Reading a nanobody interface with an inhibitor I9 domain

A tyrosine stands on a strand of the target, two places from a glutamate, with a short helix lying nearby. This site belongs to an inhibitor I9 domain-containing protein from the Mortierellaceae, and the binder is a nanobody of 125 residues. Every structure and binding effect described here is predicted by computer, and none is measured at the bench.

Target sequence: MTSDNAAKTHNKVIVVFKEGTKQEEITKAENDVIAKGGEITQRYTSALLGFAASLPDDSVQTLIAHPQVNYIEPDGPVSAYAKKLIA

Starting nanobody: QVQLVESGGGSVQAGGSLRLSCAASGTTSLVLTYGWFRQAPGKEREGVAALYTLISSTYYADSVKGRFTVSLDNAKNTVYLQMNSLKPEDTALYYCAASERMTNLPFEPSAYDYWGQGTQVTVSA

Predicted complex (target, then binder):
Amino acid sequence: MTSDNAAKTHNKVIVVFKEGTKQEEITKAENDVIAKGGEITQRYTSALLGFAASLPDDSVQTLIAHPQVNYIEPDGPVSAYAKKLIA
Amino acid sequence: QVQLVESGGGSVQAGGSLRLSCAASGTTSLVLTYGWFRQAPGKEREGVAALYTLISSTYYADSVKGRFTVSLDNAKNTVYLQMNSLKPEDTALYYCAASERMTNLPFEPSAYDYWGQGTQVTVSA
């Protein structure tokens, strides 16, 4: 755990993968997030395939370029998971 | 939940400049992508410029690179399209678009949930 006092921009998002993406691809993406100083806050394997994370900017850029990522959306009170349950 | 209102369109001679504005209101804190599109009579709607809000990355169609600049003023929730060195081929109805998602296809109209009504740009020879 780093203790530096410099502010870092972290983005709270949900990363959603294309249907049929293998778990090992998702796990690799999660590990890359952690390696860049991000944090995985929730994992989804049922109605939604992906994860919620706190991402530094360079993780966001890497993930949006990932061939198996479908989209990224904000994580908040009306999350992608909650949207699916309500709708 | 996001409303977009374009302005700044008009007529200009070739070689001139215009700046389009797109005022966003509503749940704008959820917007991850803004895009500018245009549609000339008899042509398909095409992406012109896009901006990812999380990382402030910008993307341009080849036909406008070096001439057009997209930017975002977060304090005003306003997206701009600065258009320099305008050509008659730039004549079109220009649309602002927004999405609560990021994708790797920022010039696909289907990637966007919210659209303005458009502002006309006419470039005369």

Numbering is sequential along each chain and follows no antibody scheme. In the nanobody's first binding loop, CDR1, Leu30 and Leu32 lie against the target strand around Pro74. In CDR2, Tyr52, Leu54 and Ile55 meet the target helix between Asp57 and Ile64. In CDR3, Arg101 reaches target Tyr71 and Glu73, while Met102 touches target Val60 and Ile64 and forms a hydrogen bond with target Ile72, backbone to backbone. Each mutant is built on the running best and compared with it, beginning with this design.

Q: What happens with Leu54→Phe in the binder's CDR2?

A: The mutant is expected to be a much weaker binder. Leucine rests against target Asn11 and Val60, whereas with phenylalanine the nanobody cannot be placed reliably. Both are hydrophobic, so the ring's size or shape may be the trouble.

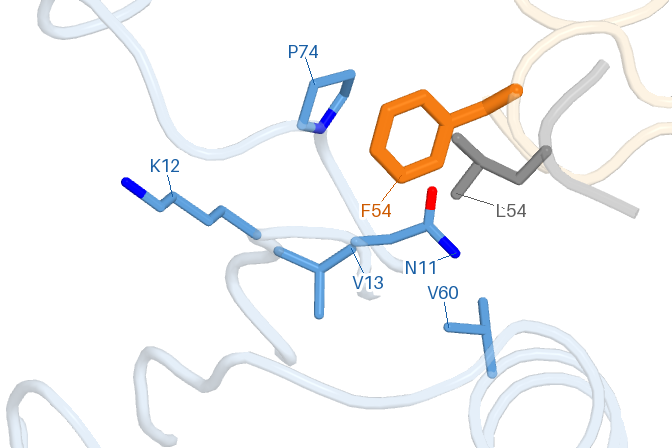
Leu54→Phe, with the old side chain gray, the new one orange, and target residues including Asn11, Val13 and Val60 blue. These views use one predicted model apiece and draw its polar contacts as dashes; only those that persist from model to model count as bonds in the text.

Q: How does Asp113→Arg, a charge reversal in CDR3, fare?

A: It is predicted to be helpful, and the mutant becomes the running best. Neither side chain keeps a lasting contact with the target, so the contacts do not explain the gain.

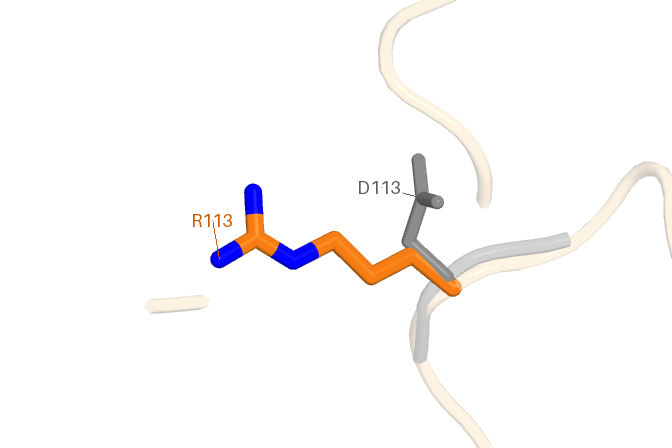
Asp113→Arg, with no target residue near enough to draw.

Q: What about Leu32→Ile in CDR1 together with Leu54→Val?

A: The modelled interface deteriorates. Ile32 keeps the contacts with target Glu73 and Pro74, but the shorter Val54 retains target Asn11 and loses Val60. Binder Met102 gains contact with target Ile72, while binder Leu30 and Tyr52 let go of target Pro74 and Ile64, respectively. The loops may be settling differently, though neither edit can be singled out.

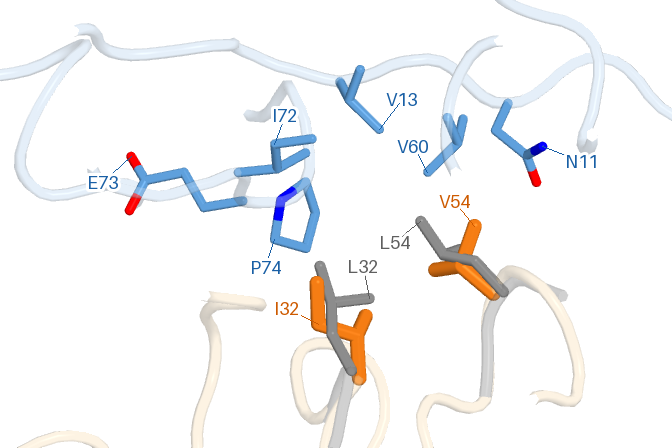
Leu32→Ile and Leu54→Val, near target Asn11, Val60, Glu73 and Pro74.

Q: In CDR3, what does Arg101→His do?

A: It is predicted to be harmful. Arginine lies against target Tyr71, hydrogen bonds to it, and forms a salt bridge with target Glu73. Histidine still touches the tyrosine, but its only hydrogen bond goes to the glutamate. Shorter and mostly neutral, it is probably a poor substitute in a charge pair.

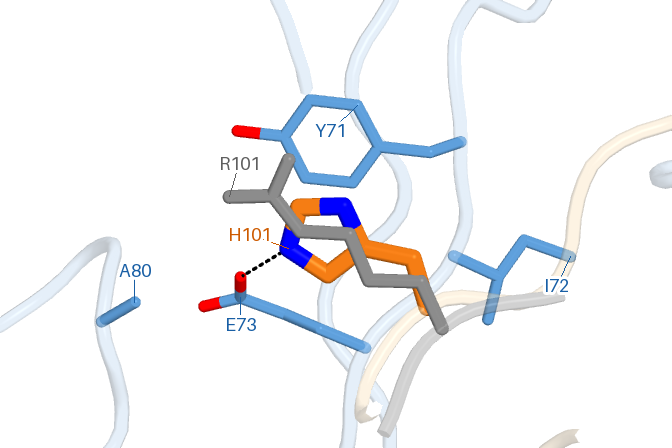
Arg101→His beside target Tyr71, Ile72 and Glu73.

Q: Suppose the binder takes Leu54→Met and Arg101→Lys together?

A: A weaker binder is expected. Met54 keeps target Asn11 and Val60 and adds Val13. Lys101 stays against target Tyr71 but loses both the hydrogen bond and the salt bridge. Positive charge may not suffice without arginine's broad, forked tip, although the methionine could share the blame.

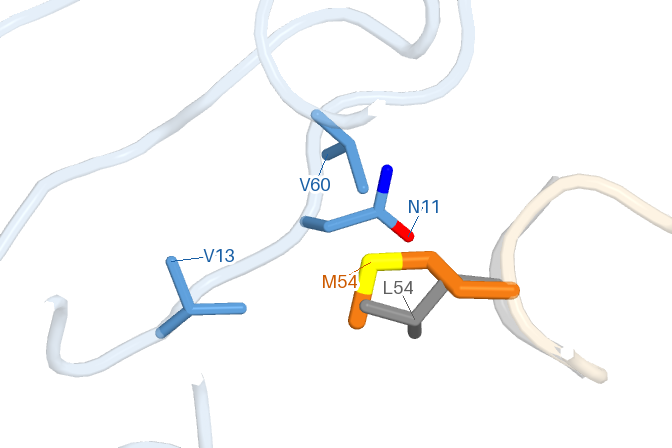
Leu54→Met among target Asn11, Val13 and Val60.

Q: What follows from Leu30→Met in CDR1 with Leu54→Asp?

A: The modelled interface deteriorates sharply. Binder Leu30 normally touches target Pro74, and binder Leu54 touches target Asn11 and Val60, but the mutant has no dependable bound arrangement. Burying a charge beside valine is a plausible cost, though this pair does not isolate it.

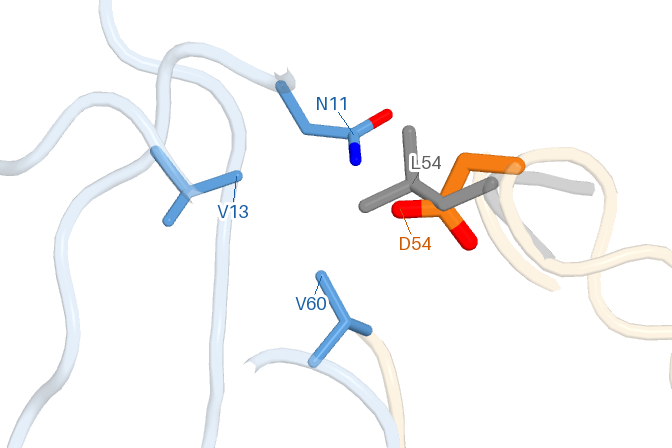
Leu54→Asp, overlaid on the earlier design's pose, with target Asn11, Val13 and Val60.

Q: How do the neighbouring CDR3 edits Thr103→Ile and Asn104→Met turn out?

A: Together they are predicted to be very harmful. Both original residues graze target Ile64, and the threonine also brushes target Asn70 and Tyr71. With two larger, hydrophobic side chains, the binding geometry becomes uncertain. Such faint contacts do little to explain so large a loss.

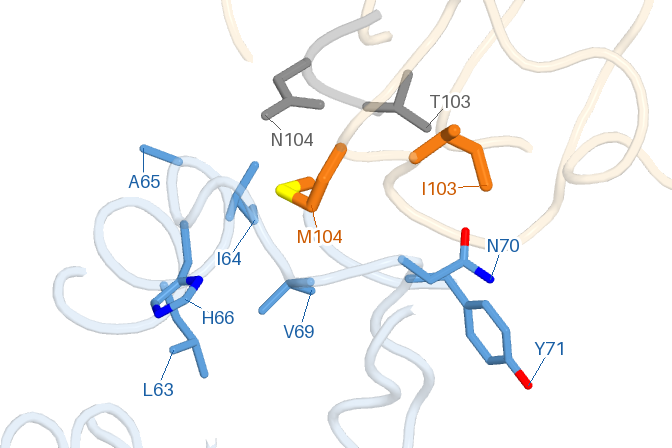
Thr103→Ile and Asn104→Met near target Ile64, Ala65, Asn70 and Tyr71.

Q: And Leu32→Met in CDR1 with Tyr52→His in CDR2?

A: This mutant is expected to be a weaker binder. Met32 preserves the contacts with target Glu73 and Pro74, but His52 does not hold target Ile64 as tyrosine does. The smaller, more polar ring may leave that hydrophobic side chain less covered, although the two edits are not tested apart.

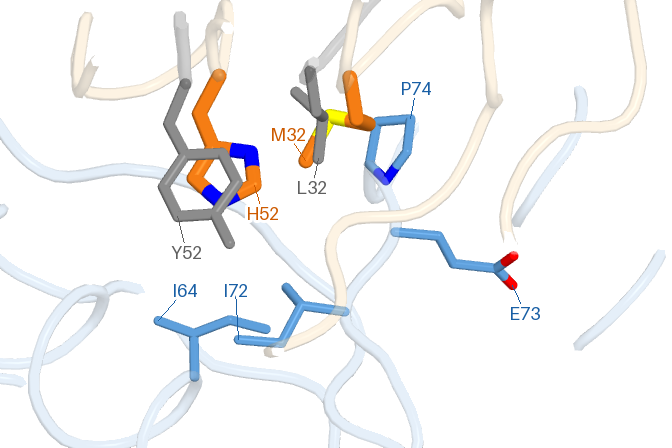
Leu32→Met and Tyr52→His with target Ile64, Ile72, Glu73 and Pro74.

Q: What does the binder edit Leu54→Glu do on its own?

A: It is predicted to be severely harmful. The leucine's fit against target Asn11 and Val60 gives way to a complex with no trustworthy geometry. Here the edit stands alone, and it suggests that this partly hydrophobic patch cannot repay a carboxylate for the water it must shed.

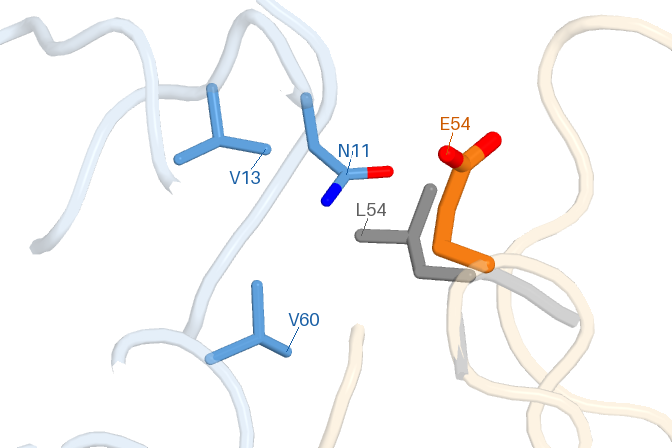
Leu54→Glu, superimposed on the earlier design's pose, beside target Asn11, Val13 and Val60.

Q: Where do Leu54→Ser and Thr103→Ile take the binder?

A: The modelled interface deteriorates greatly, and no reliable placement emerges. Serine is probably too small and polar to replace leucine against target Val60. Yet Ile103 also appears in an earlier mutant that fares badly, so either edit could be responsible.

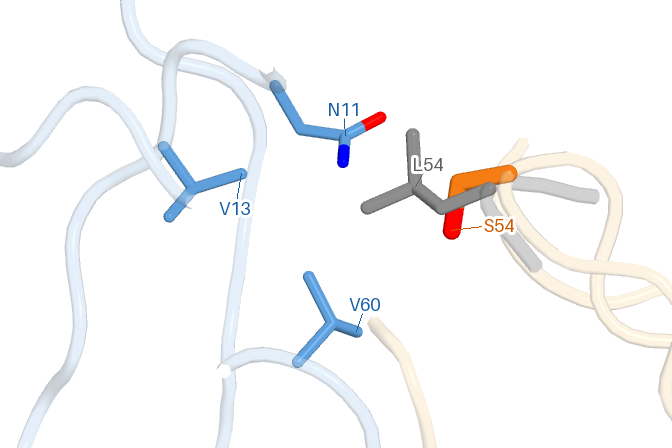
Leu54→Ser, set onto the earlier design's pose, with target Asn11, Val13 and Val60.

Q: What comes of Ser57→Lys in CDR2 with Asn104→Arg in CDR3?

A: A stronger binder is expected, and both edits join Arg113 in the running best. Binder Lys57 gives up serine's fleeting touch on target Gln61. Where asparagine only grazes target Ile64, Arg104 hydrogen bonds to the backbone of target Ala65 and rests on Pro67. Its reach to the end of the helix, where carbonyls are often free to accept hydrogen bonds, may explain the gain, but the lysine could contribute.

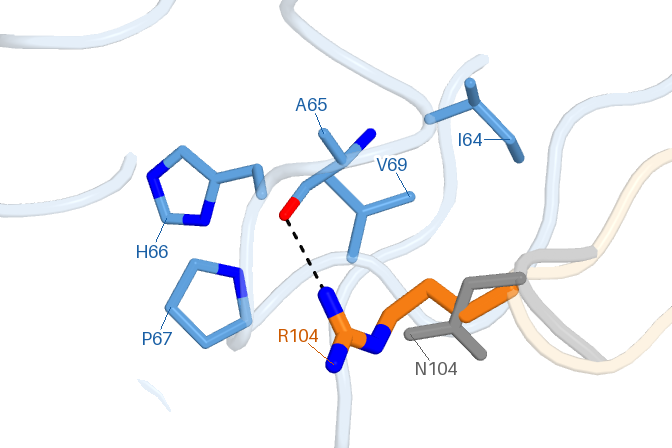
Asn104→Arg beside target Ile64, Ala65, His66, Pro67 and Val69.

Q: How does CDR3 respond to Arg101→Met with Arg104→Glu?

A: The pair is predicted to be very harmful, and the nanobody finds no convincing position. Methionine cannot form the salt bridge to target Glu73, and glutamate cannot donate arginine's hydrogen bond to the backbone of target Ala65. Either loss could matter.

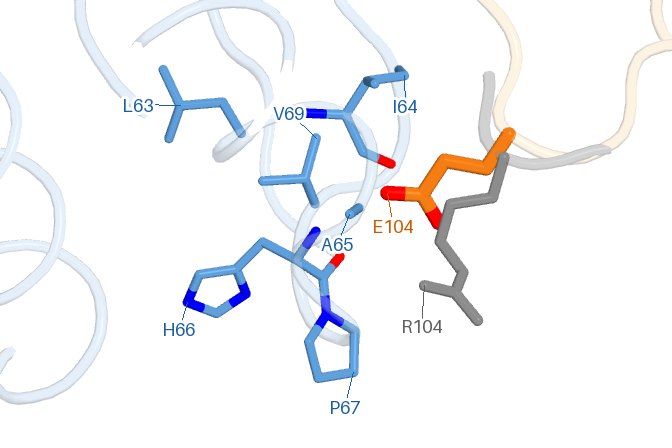
Arg104→Glu, overlaid on the earlier design's pose, near target Ile64, Ala65 and Pro67.

Q: What if the binder's only edit is Arg101→Tyr?

A: A far weaker binder is expected. Arginine engages target Tyr71 and Glu73, while the mutant cannot be docked with any certainty. A ring could in principle lie against the target tyrosine, but it offers the glutamate no positive charge, which may be the difficulty.

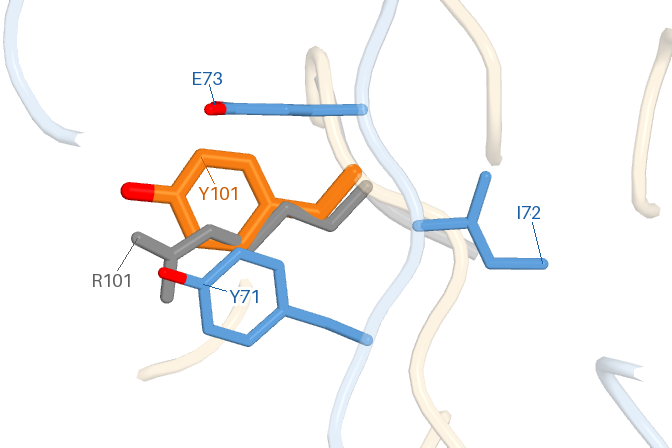
Arg101→Tyr with target Tyr71, Ile72 and Glu73.

Q: What is the effect of Glu100→Ser and Pro106→Phe, both in CDR3?

A: The modelled interface improves, and the running best takes up both edits. Ser100 only skims target Ile72, Glu73 and Pro74, as the glutamate does, and neither residue at binder position 106 holds a contact. Elsewhere, binder Met102 gains contact with target Ile72, and binder Arg104 now leans on target Ile64 and hydrogen bonds to its backbone. Removing a negative charge near target Glu73 may help, as may freeing the loop from a proline; this mutant cannot separate the two.

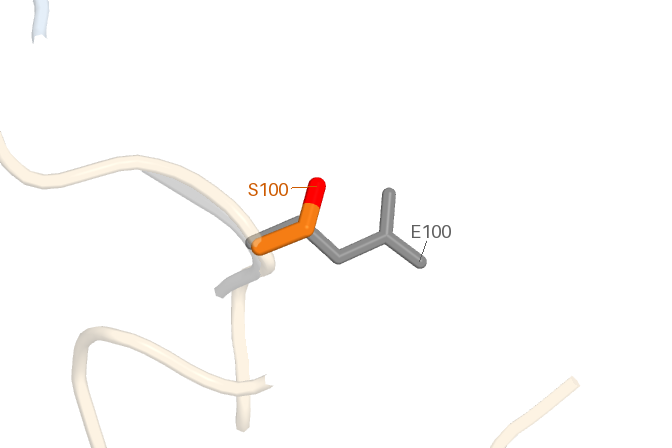
Glu100→Ser, with no target residue within drawing distance.

Q: How does the binder fare with Leu54→Ser and Thr103→Val?

A: The combination is predicted to be highly harmful, leaving the complex poorly defined. In the running best, Leu54 touches target Asn11 and Thr103 rests on target Tyr71. Valine resembles threonine in shape but lacks its hydroxyl, while serine removes most of leucine's bulk. Their separate effects remain unknown.

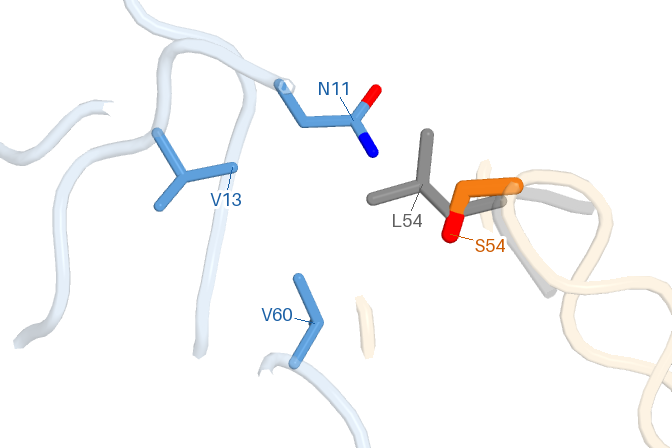
Leu54→Ser near target Asn11, Val13 and Val60.

Q: What about Leu32→His in CDR1 with Ile55→Tyr in CDR2?

A: The modelled interface deteriorates severely. Binder Leu32 lies on target Glu73 and Pro74, and binder Ile55 fits against target Asp57, Val60 and Gln61. With both replaced, no credible binding mode appears, perhaps because rigid, more polar rings suit these surfaces less well than aliphatic side chains.

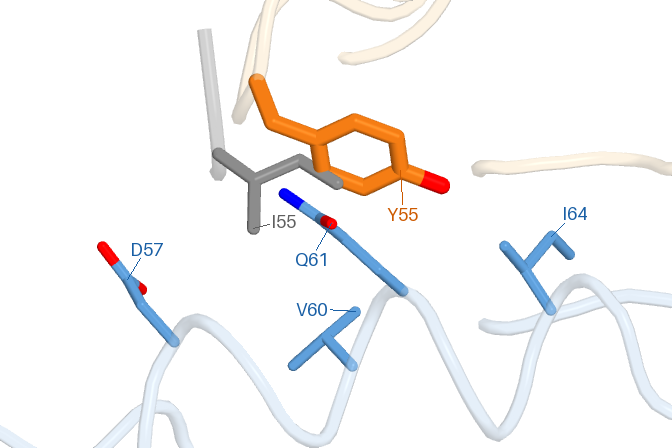
Ile55→Tyr beside target Asp57, Val60, Gln61 and Ile64.

Q: What happens when the binder combines Leu54→Ile with Arg101→Tyr?

A: It is expected to be a much weaker binder. Ile54 touches target Val60 as well as Asn11. Tyr101 lies against target Tyr71 and Glu73 without arginine's hydrogen bond or salt bridge. Binder Thr103 also slips off target Tyr71, and binder Arg104 no longer leans on target Ile64. Since Arg101→Tyr alone is predicted to be very harmful, it is the likelier cause.

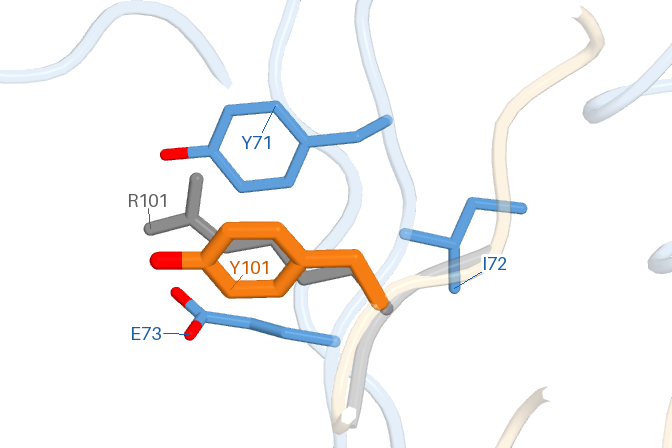
Arg101→Tyr next to target Tyr71, Ile72 and Glu73.

Q: What does Ser100→Ile do in CDR3?

A: It is predicted to be harmless, with no clear gain, so the running best keeps serine. Both side chains merely brush target Ile72, Glu73 and Pro74, which suggests some freedom at this position.

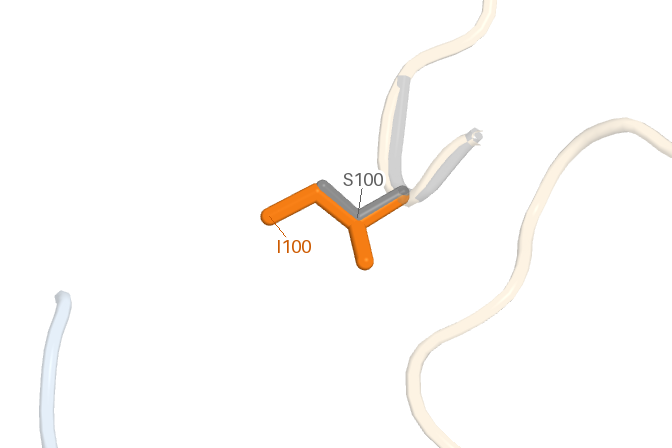
Ser100→Ile, with no target residue close enough to appear.

The overall best design carries Ser57→Lys, Glu100→Ser, Asn104→Arg, Pro106→Phe and Asp113→Arg. It is expected to be a far stronger binder than the starting nanobody, and its interface is modelled with confidence.

Final nanobody: QVQLVESGGGSVQAGGSLRLSCAASGTTSLVLTYGWFRQAPGKEREGVAALYTLISKTYYADSVKGRFTVSLDNAKNTVYLQMNSLKPEDTALYYCAASSRMTRLFFEPSAYRYWGQGTQVTVSA

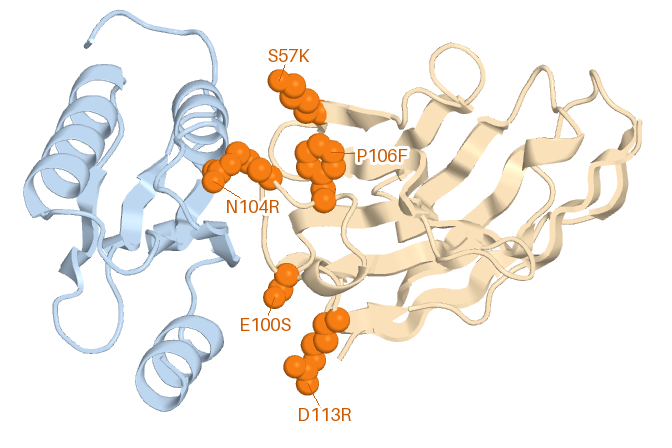
The whole final complex, with the target pale blue, the binder pale orange, and side chains that differ from the start as orange spheres.

So what does this target want from a binder? Along the strand, the predictions favor arginine at binder position 101, which can lie on target Tyr71 while pairing with Glu73. Binder Met102, never varied, supplies hydrophobic contact and a backbone hydrogen bond to target Ile72, and binder Thr103 rests on target Tyr71. The favored design has a second arginine at 104, which in the final model hydrogen bonds to the backbone of target Ile64, His66, Pro67 and Val69, despite the like charge of target Lys18 nearby.

Around these, the predictions favor keeping the binder's largely hydrophobic contacts: Leu30 and Leu32 by target Pro74, Tyr52 and Ile55 on the helix, and Leu54 by target Asn11. Binder position 100 accepts serine or isoleucine, and arginine is preferred to aspartate at 113 for reasons the contacts do not show. The predictions argue most clearly against phenylalanine or glutamate at binder position 54 and histidine or tyrosine at 101. They also discourage the other replacements tried at those two positions, and hydrophobic substitutes for binder Thr103, though that evidence comes only from paired edits.